A phenylalanine sits in a loop of arthropod transcription initiation factor IIB, with other aromatic rings close by. That protein is our target, and an 82-residue helical minibinder starts out nestled against this ring.

Target sequence: MLARIWYIRPKGSRFCSNLGLPTSVQKGAAYIARKAVELDILPGRSPISVAAAAIYMASQASKHKKSQKEIADVVGVADLTIRQSYRLMLPRAWQLFPFNFKFFTPIKDLPLL

Starting binder: MLERLERRQRRIWRRMQRPGNDAAALREILRKIRRFMRRVRRAMRAGAITRAEGEELLFGGRNQREFARLHLAEVLREEAAQ

Predicted structure:
Amino acid sequence: MLARIWYIRPKGSRFCSNLGLPTSVQKGAAYIARKAVELDILPGRSPISVAAAAIYMASQASKHKKSQKEIADVVGVADLTIRQSYRLMLPRAWQLFPFNFKFFTPIKDLPLL
Amino acid sequence: MLERLERRQRRIWRRMQRPGNDAAALREILRKIRRFMRRVRRAMRAGAITRAEGEELLFGGRNQREFARLHLAEVLREEAAQ
């Protein structure tokens, strides 16, 4: 059961580095992914799908916006996988972000994929 | 002073994260956020915290306010659907 502390944070960090995302966005994405799992809003979705959607959401809220395609290419998932998970997360975004996240784009203006 | 304000902000955040907050609880949380932000602004004017420290706290407070407003909207929508 200890593998849980590994599967989101280590892979998410490497993916964010490969995308050129700063540490603040990486930490935001890790928080979002953890909260999505804690709240069970993505039942049945793989950890990598959750990580990719969390990276997308954090990136789009930041100054360092990455497209679904850019993230999909780095993470190794389909664009559709990111879109489906993100759509489930977006209505609950206020539960997913840390309160001190540096929003460049506020939650209400995040993409409606 | 800064540490006390930071603890208060985290306490409000914990209240916001509790399951089962109804509309009345969220309205009270919004009142607490507004009061907190007034305290921060007063502390800045008095020099009890720096301008940068106060601006950081207010930034977090505005996020908390937006989150609580979105949460309240969700709760009110759920009530109307029943």

The phenylalanine is the target's F99, in a loop stretch running from F97 to F103, with W94 and I107 on flanking helices. The binder's third helix lies along this surface, while its first helix reaches F99 and the target's K35.

Every structure and outcome here reflects how a prediction model sees the interface, and none comes from an experiment. Each design edits the baseline, meaning the best binder so far, and replaces it only by doing better.

## Design 1: Q64→R

Q: What does Q64→R do in the binder's third helix?

A: Predicted binding is greatly reduced. Glutamine rests against the target's F99, but with arginine the binder has no reliable placement. A positive charge may be unwelcome in this greasy spot.

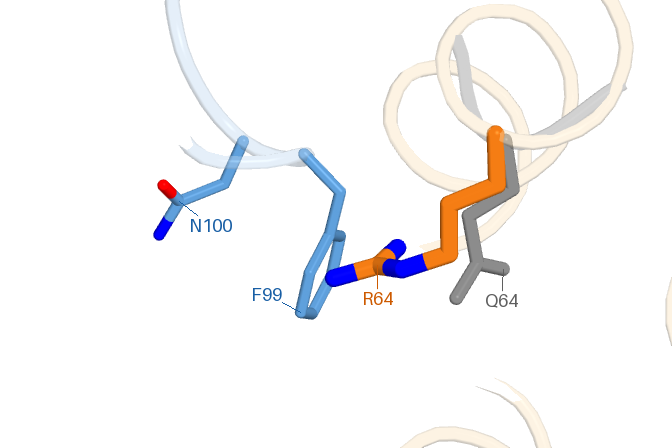
Q64→R overlaid on the baseline pose, with the old side chain gray, the new one orange, and target F99 and N100 blue. Dashes in these pictures mark polar contacts in a single prediction; a bond that most other predictions lack is treated as absent in the text.

## Design 2: H71→Y

Q: How does H71→Y fare, farther along that helix?

A: Computed binding drops sharply. Histidine lies against the target's W94, and tyrosine leaves the docking uncertain, perhaps because its longer ring system does not fit.

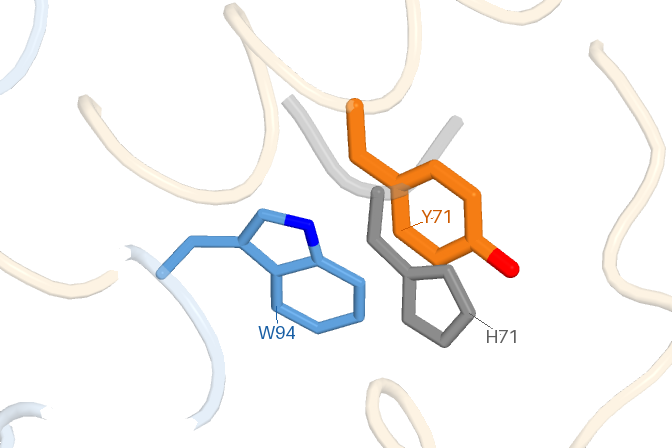
H71→Y beside target W94.

## Design 3: E66→R

Q: What about reversing a third-helix charge with E66→R?

A: The modelled interaction gets much weaker. Glutamate only grazes the target's K108, yet no convincing complex emerges with arginine. Repulsion from the lysine is possible, though so faint a contact explains little.

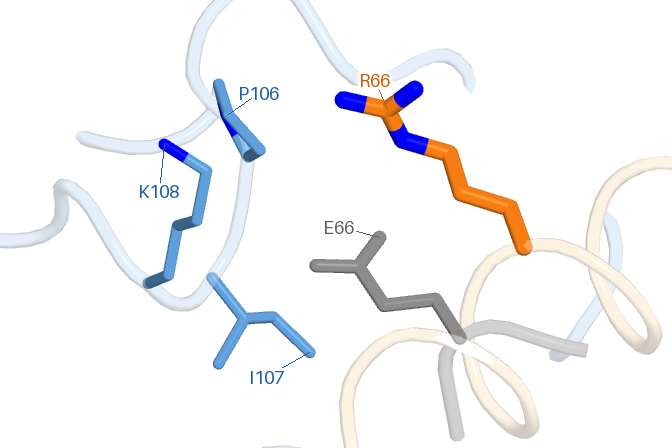
E66→R with target P106, I107 and K108.

## Design 4: Q64→F

Q: Does Q64→F, which brings in an aromatic ring, change things?

A: It is expected to reduce affinity severely. Glutamine's contact with target F99 gives way to an unsettled pose. Pairing rings can be favorable, but this space may need a flexible chain.

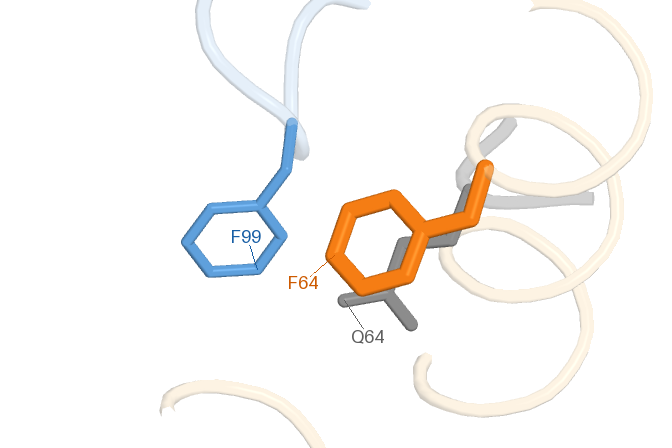
Q64→F next to target F99.

## Design 5: F67→M

Q: What happens with F67→M, in the middle of the third helix?

A: Predicted binding is improved, and M67 joins the baseline. Methionine touches the same target residues as phenylalanine: W94, F97, F99, F103 and I107. Its bendable, nonpolar chain probably settles among them more easily than a rigid ring.

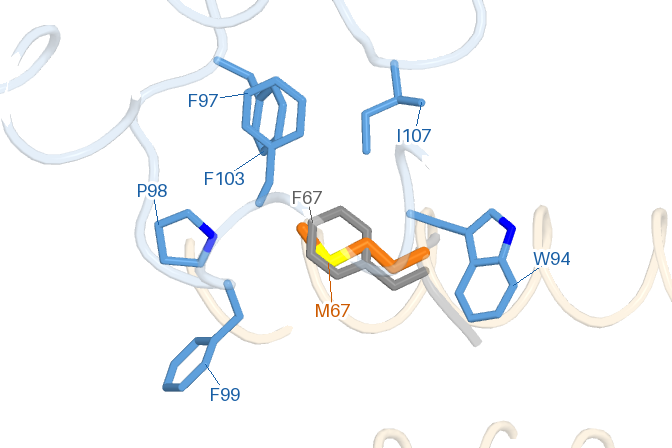
F67→M among target W94, F97, F99, F103 and I107.

## Design 6: H71→Q

Q: How does swapping a ring for an amide, H71→Q, turn out?

A: Computed binding goes far down. Glutamine still meets the target's W94, and binder F59 even picks up target N100. The contacts don't explain the loss, though histidine's compact ring may suit the tryptophan especially well.

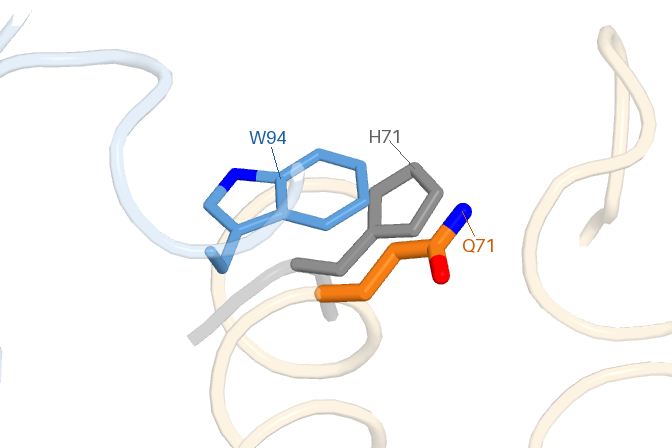
H71→Q alongside target W94.

## Design 7: E56→Y

Q: What follows from E56→Y, early in the third helix?

A: The modelled interaction weakens drastically. Glutamate forms a salt bridge with the target's K102, which neutral tyrosine cannot do, and the binder's position becomes uncertain. The charge pair likely helps anchor this end.

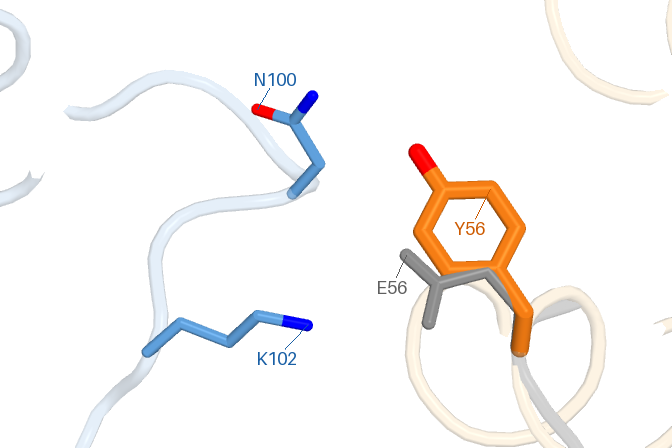
E56→Y laid onto the baseline pose, near target N100 and K102.

## Design 8: G60→W and N63→S

Q: What do the third-helix edits G60→W and N63→S do together?

A: Predicted binding falls steeply, with no dependable pose. G60 just brushes target F99, while N63 hydrogen-bonds to the backbone of F99 and F101 and leans on F99 and F103. Tryptophan could crowd the loop, or serine could be too short to reach it; the effects can't be separated.

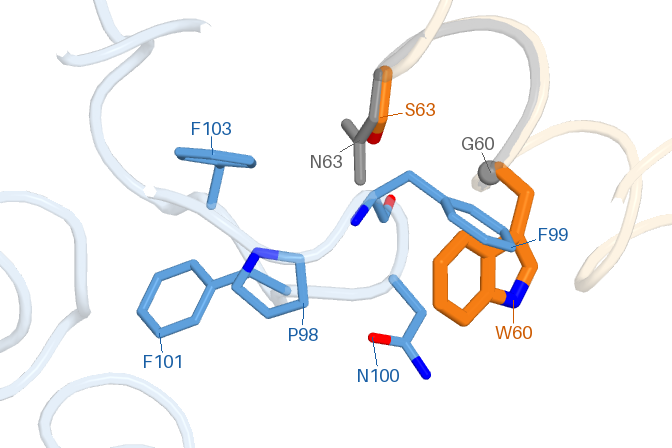
G60→W and N63→S superimposed on the baseline pose, with target F99, F101 and F103.

## Design 9: Q9→Y

Q: Over on the first helix, what does Q9→Y bring?

A: A large drop in computed binding. Glutamine sits against the target's F99, whereas the tyrosine version finds no clear docking. There may be too little room for another ring.

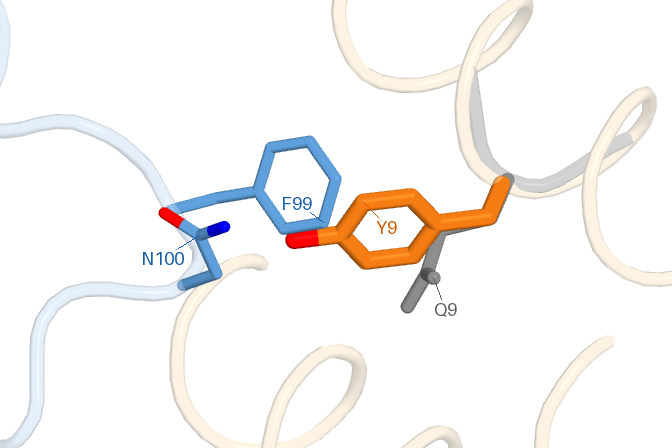
Q9→Y placed on the baseline pose, beside target F99 and N100.

## Design 10: W13→I

Q: How about W13→I, a turn along the first helix?

A: Expected affinity is much lower. Tryptophan contacts the target's F99, and with isoleucine the complex is poorly defined. Being hydrophobic is apparently not enough here.

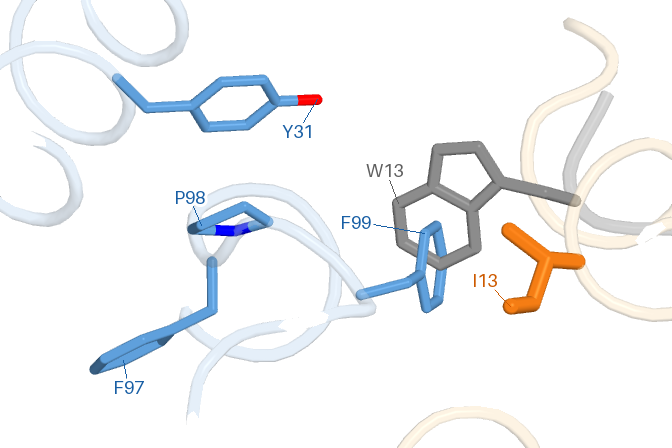
W13→I with target Y31, F97, P98 and F99.

## Design 11: W13→V

Q: And W13→V at the same position?

A: Predicted binding is again heavily reduced, and the binder cannot be placed with confidence. Both small, branched replacements suggest that target F99 needs tryptophan's broad surface.

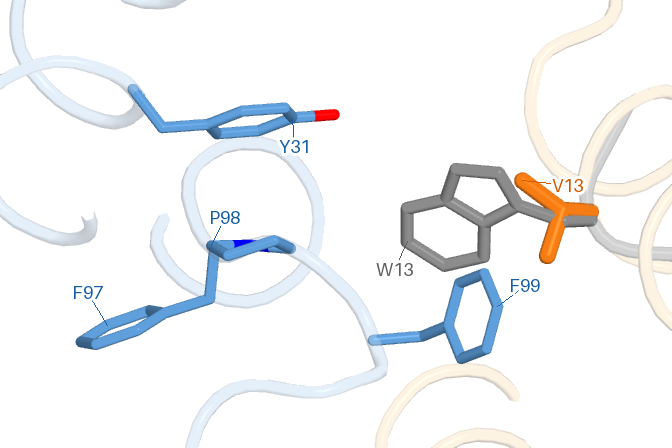
W13→V overlaid on the baseline pose, with target Y31, F97, P98 and F99.

## Design 12: Q64→M and E74→H

Q: What comes of pairing Q64→M with E74→H on the third helix?

A: The modelled interaction gets stronger, and both edits enter the baseline. Methionine keeps glutamine's contact with target F99, using a similarly slender but greasier chain. Histidine reaches target W94, where glutamate had no stable partner, while binder M67 lets go of W94. Either edit, or both, could account for the gain.

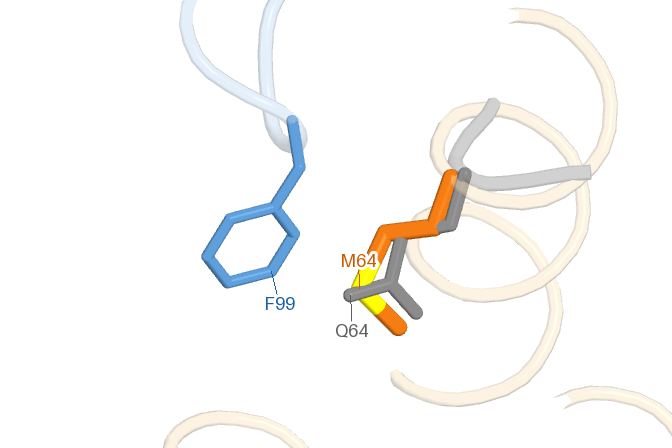
Q64→M beside target F99.

## Design 13: L70→Y

Q: What is the effect of L70→Y, also on the third helix?

A: Computed binding plunges. Tyrosine keeps leucine's contacts with target W94 and I107, adds K108 and hydrogen-bonds to the backbone of L90. Elsewhere binder F59 gains target N100, but E56 loses its salt bridge to K102 and H74 leaves W94. The larger ring may shift the helix, costing more than it adds.

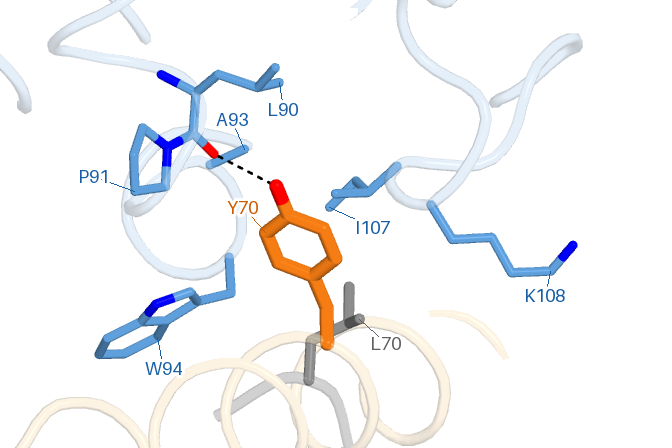
L70→Y amid target L90, W94, I107 and K108.

## Design 14: M64→W

Q: Where does M64→W lead?

A: To a far weaker modelled interaction. Methionine nestles against target F99, but tryptophan yields no trustworthy arrangement. As with phenylalanine here, a stiff, bulky ring seems hard to accommodate.

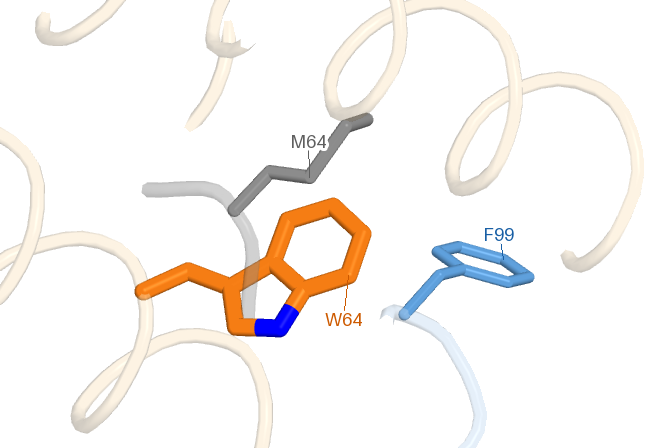
M64→W next to target F99.

## Design 15: F59→N

Q: What if F59→N puts a small polar residue early in the third helix?

A: This is expected to enhance affinity, and it becomes the baseline. Phenylalanine lay against target F101 and K102; asparagine instead hydrogen-bonds to the F101 backbone. Binder M67 also loses touch with target F99. Loops often leave backbone groups free, and satisfying one may be worth more than the lost packing.

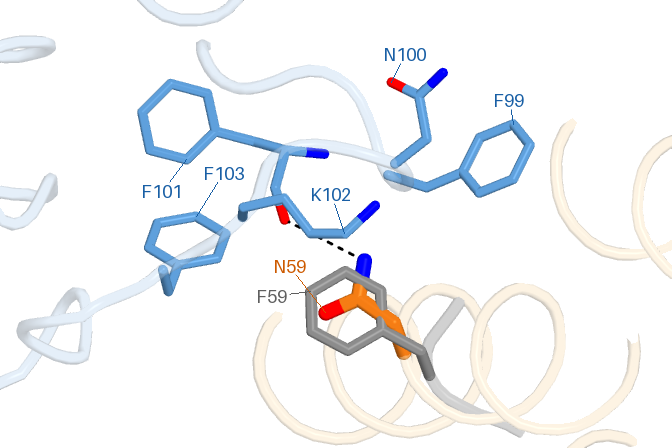
F59→N along the target loop from F99 to F103.

## Design 16: H74→I

Q: Does H74→I, late in the third helix, make a difference?

A: Predicted binding is essentially unchanged, so the baseline keeps histidine. Isoleucine also rests on target W94, and binder N59 gains a hydrogen bond to the target's N100 backbone. Either side chain appears to serve.

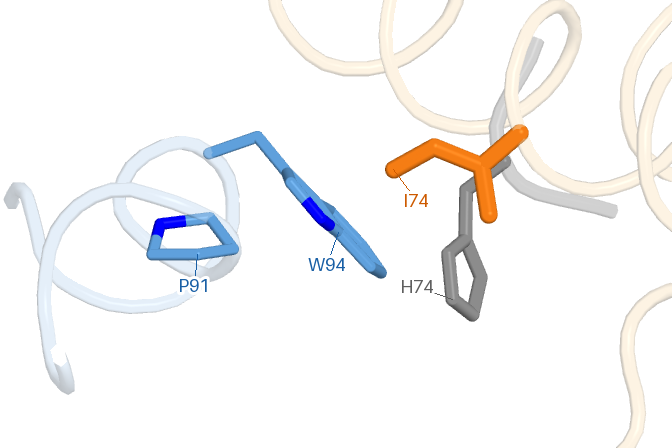
H74→I near target P91 and W94.

## Design 17: N59→Y and H71→M

Q: How do N59→Y and H71→M fare in combination?

A: Computed binding goes down a long way. Tyrosine keeps the hydrogen bond to the target's F101 backbone, adds one to that of F103, and touches F101 and K102. M71 stays on target W94, and binder M67 regains F99. These contacts don't account for the decline. Losing H71 is a suspect, given its other replacements, but this design cannot isolate it.

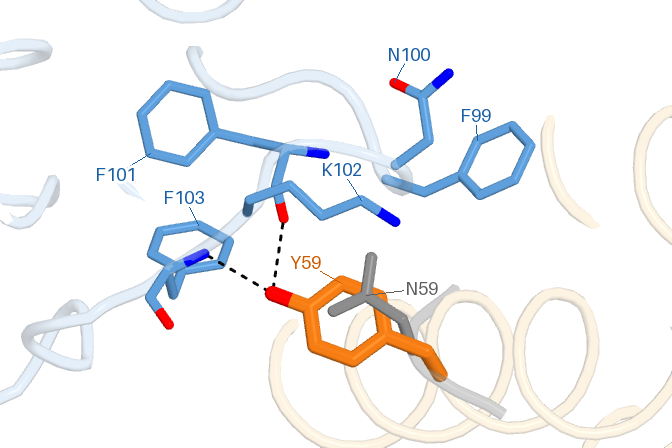
N59→Y with the target loop from F99 to F103.

## Design 18: M67→Q

Q: What does the similarly sized but polar M67→Q do?

A: Predicted binding is reduced. Methionine's packing against target F97, F103 and I107 is exchanged for contact with W94 and a hydrogen bond to the F97 backbone. That bond probably fails to repay the cost of putting an amide in a hydrophobic patch.

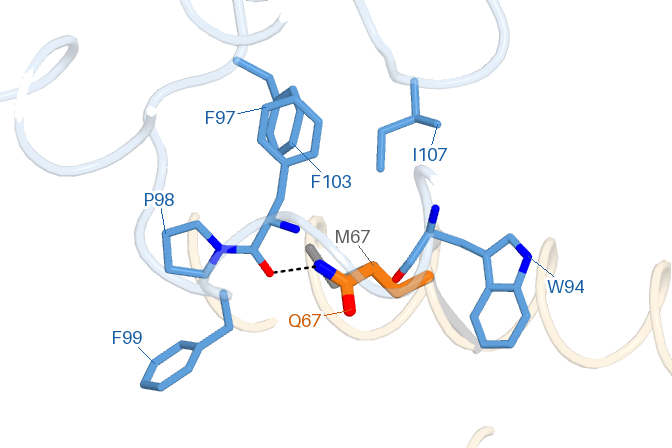
M67→Q among target W94, F97, F99, F103 and I107.

## Design 19: N63→Q

Q: What happens when N63→Q lengthens a side chain by one carbon?

A: The modelled interaction gets far weaker. Asparagine bonds to the backbone of target F99 and F101 while touching F99 and F103; glutamine gives no settled complex. The amide is the same, so its exact reach seems to matter.

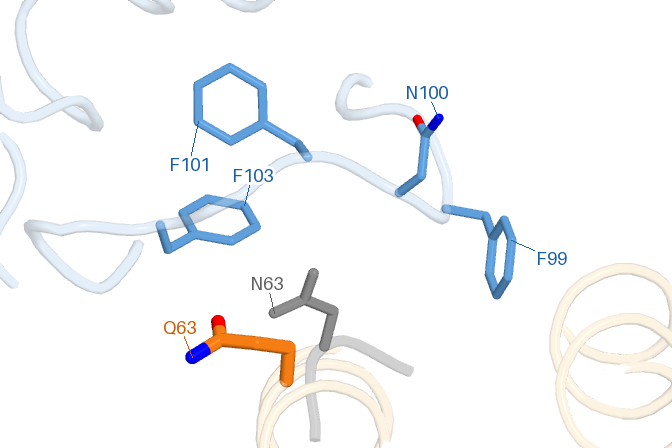
N63→Q laid onto the baseline pose, with target F99, N100, F101 and F103.

## What this target wants

The best binder is design 15, which carries F59→N, Q64→M, F67→M and E74→H. Its predicted binding is far better than the starting binder's, and its interface is modelled with confidence.

Final binder: MLERLERRQRRIWRRMQRPGNDAAALREILRKIRRFMRRVRRAMRAGAITRAEGEELLNGGRNMREMARLHLAHVLREEAAQ

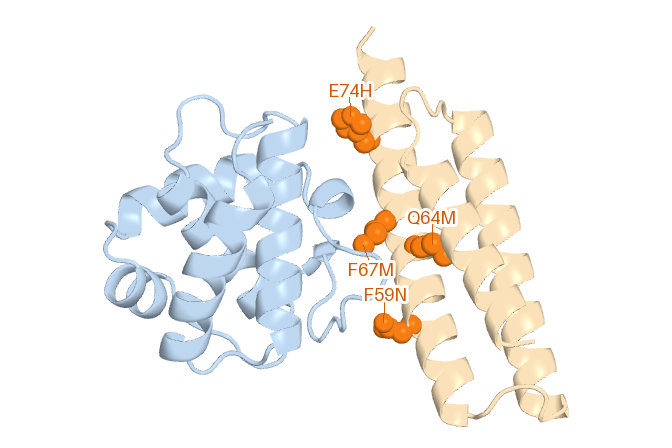
The whole final complex, with the target pale blue, the binder pale orange and the side chains that differ from the start as orange spheres.

The predictions favor a binder that surrounds the target's F99 with a broad tryptophan at position 13 and slender, uncharged chains at 9 and 64. They favor asparagines at 59 and 63 to hydrogen-bond with the loop backbone, and glutamate at 56 to pair with the target's K102.

On the neighboring hydrophobic surface, the preference is for flexible, nonpolar M67 against target F97, F103 and I107, and for L70 and H71 against target W94. Binder position 74 accepts histidine or isoleucine.

The predictions argue against placing large aromatic rings at binder positions 9, 56, 64, 70 or 71, shrinking W13, lengthening N63, making 67 polar or reversing the charge at 66. Although this site is rich in rings, fit appears to matter more than extra bulk or extra contacts.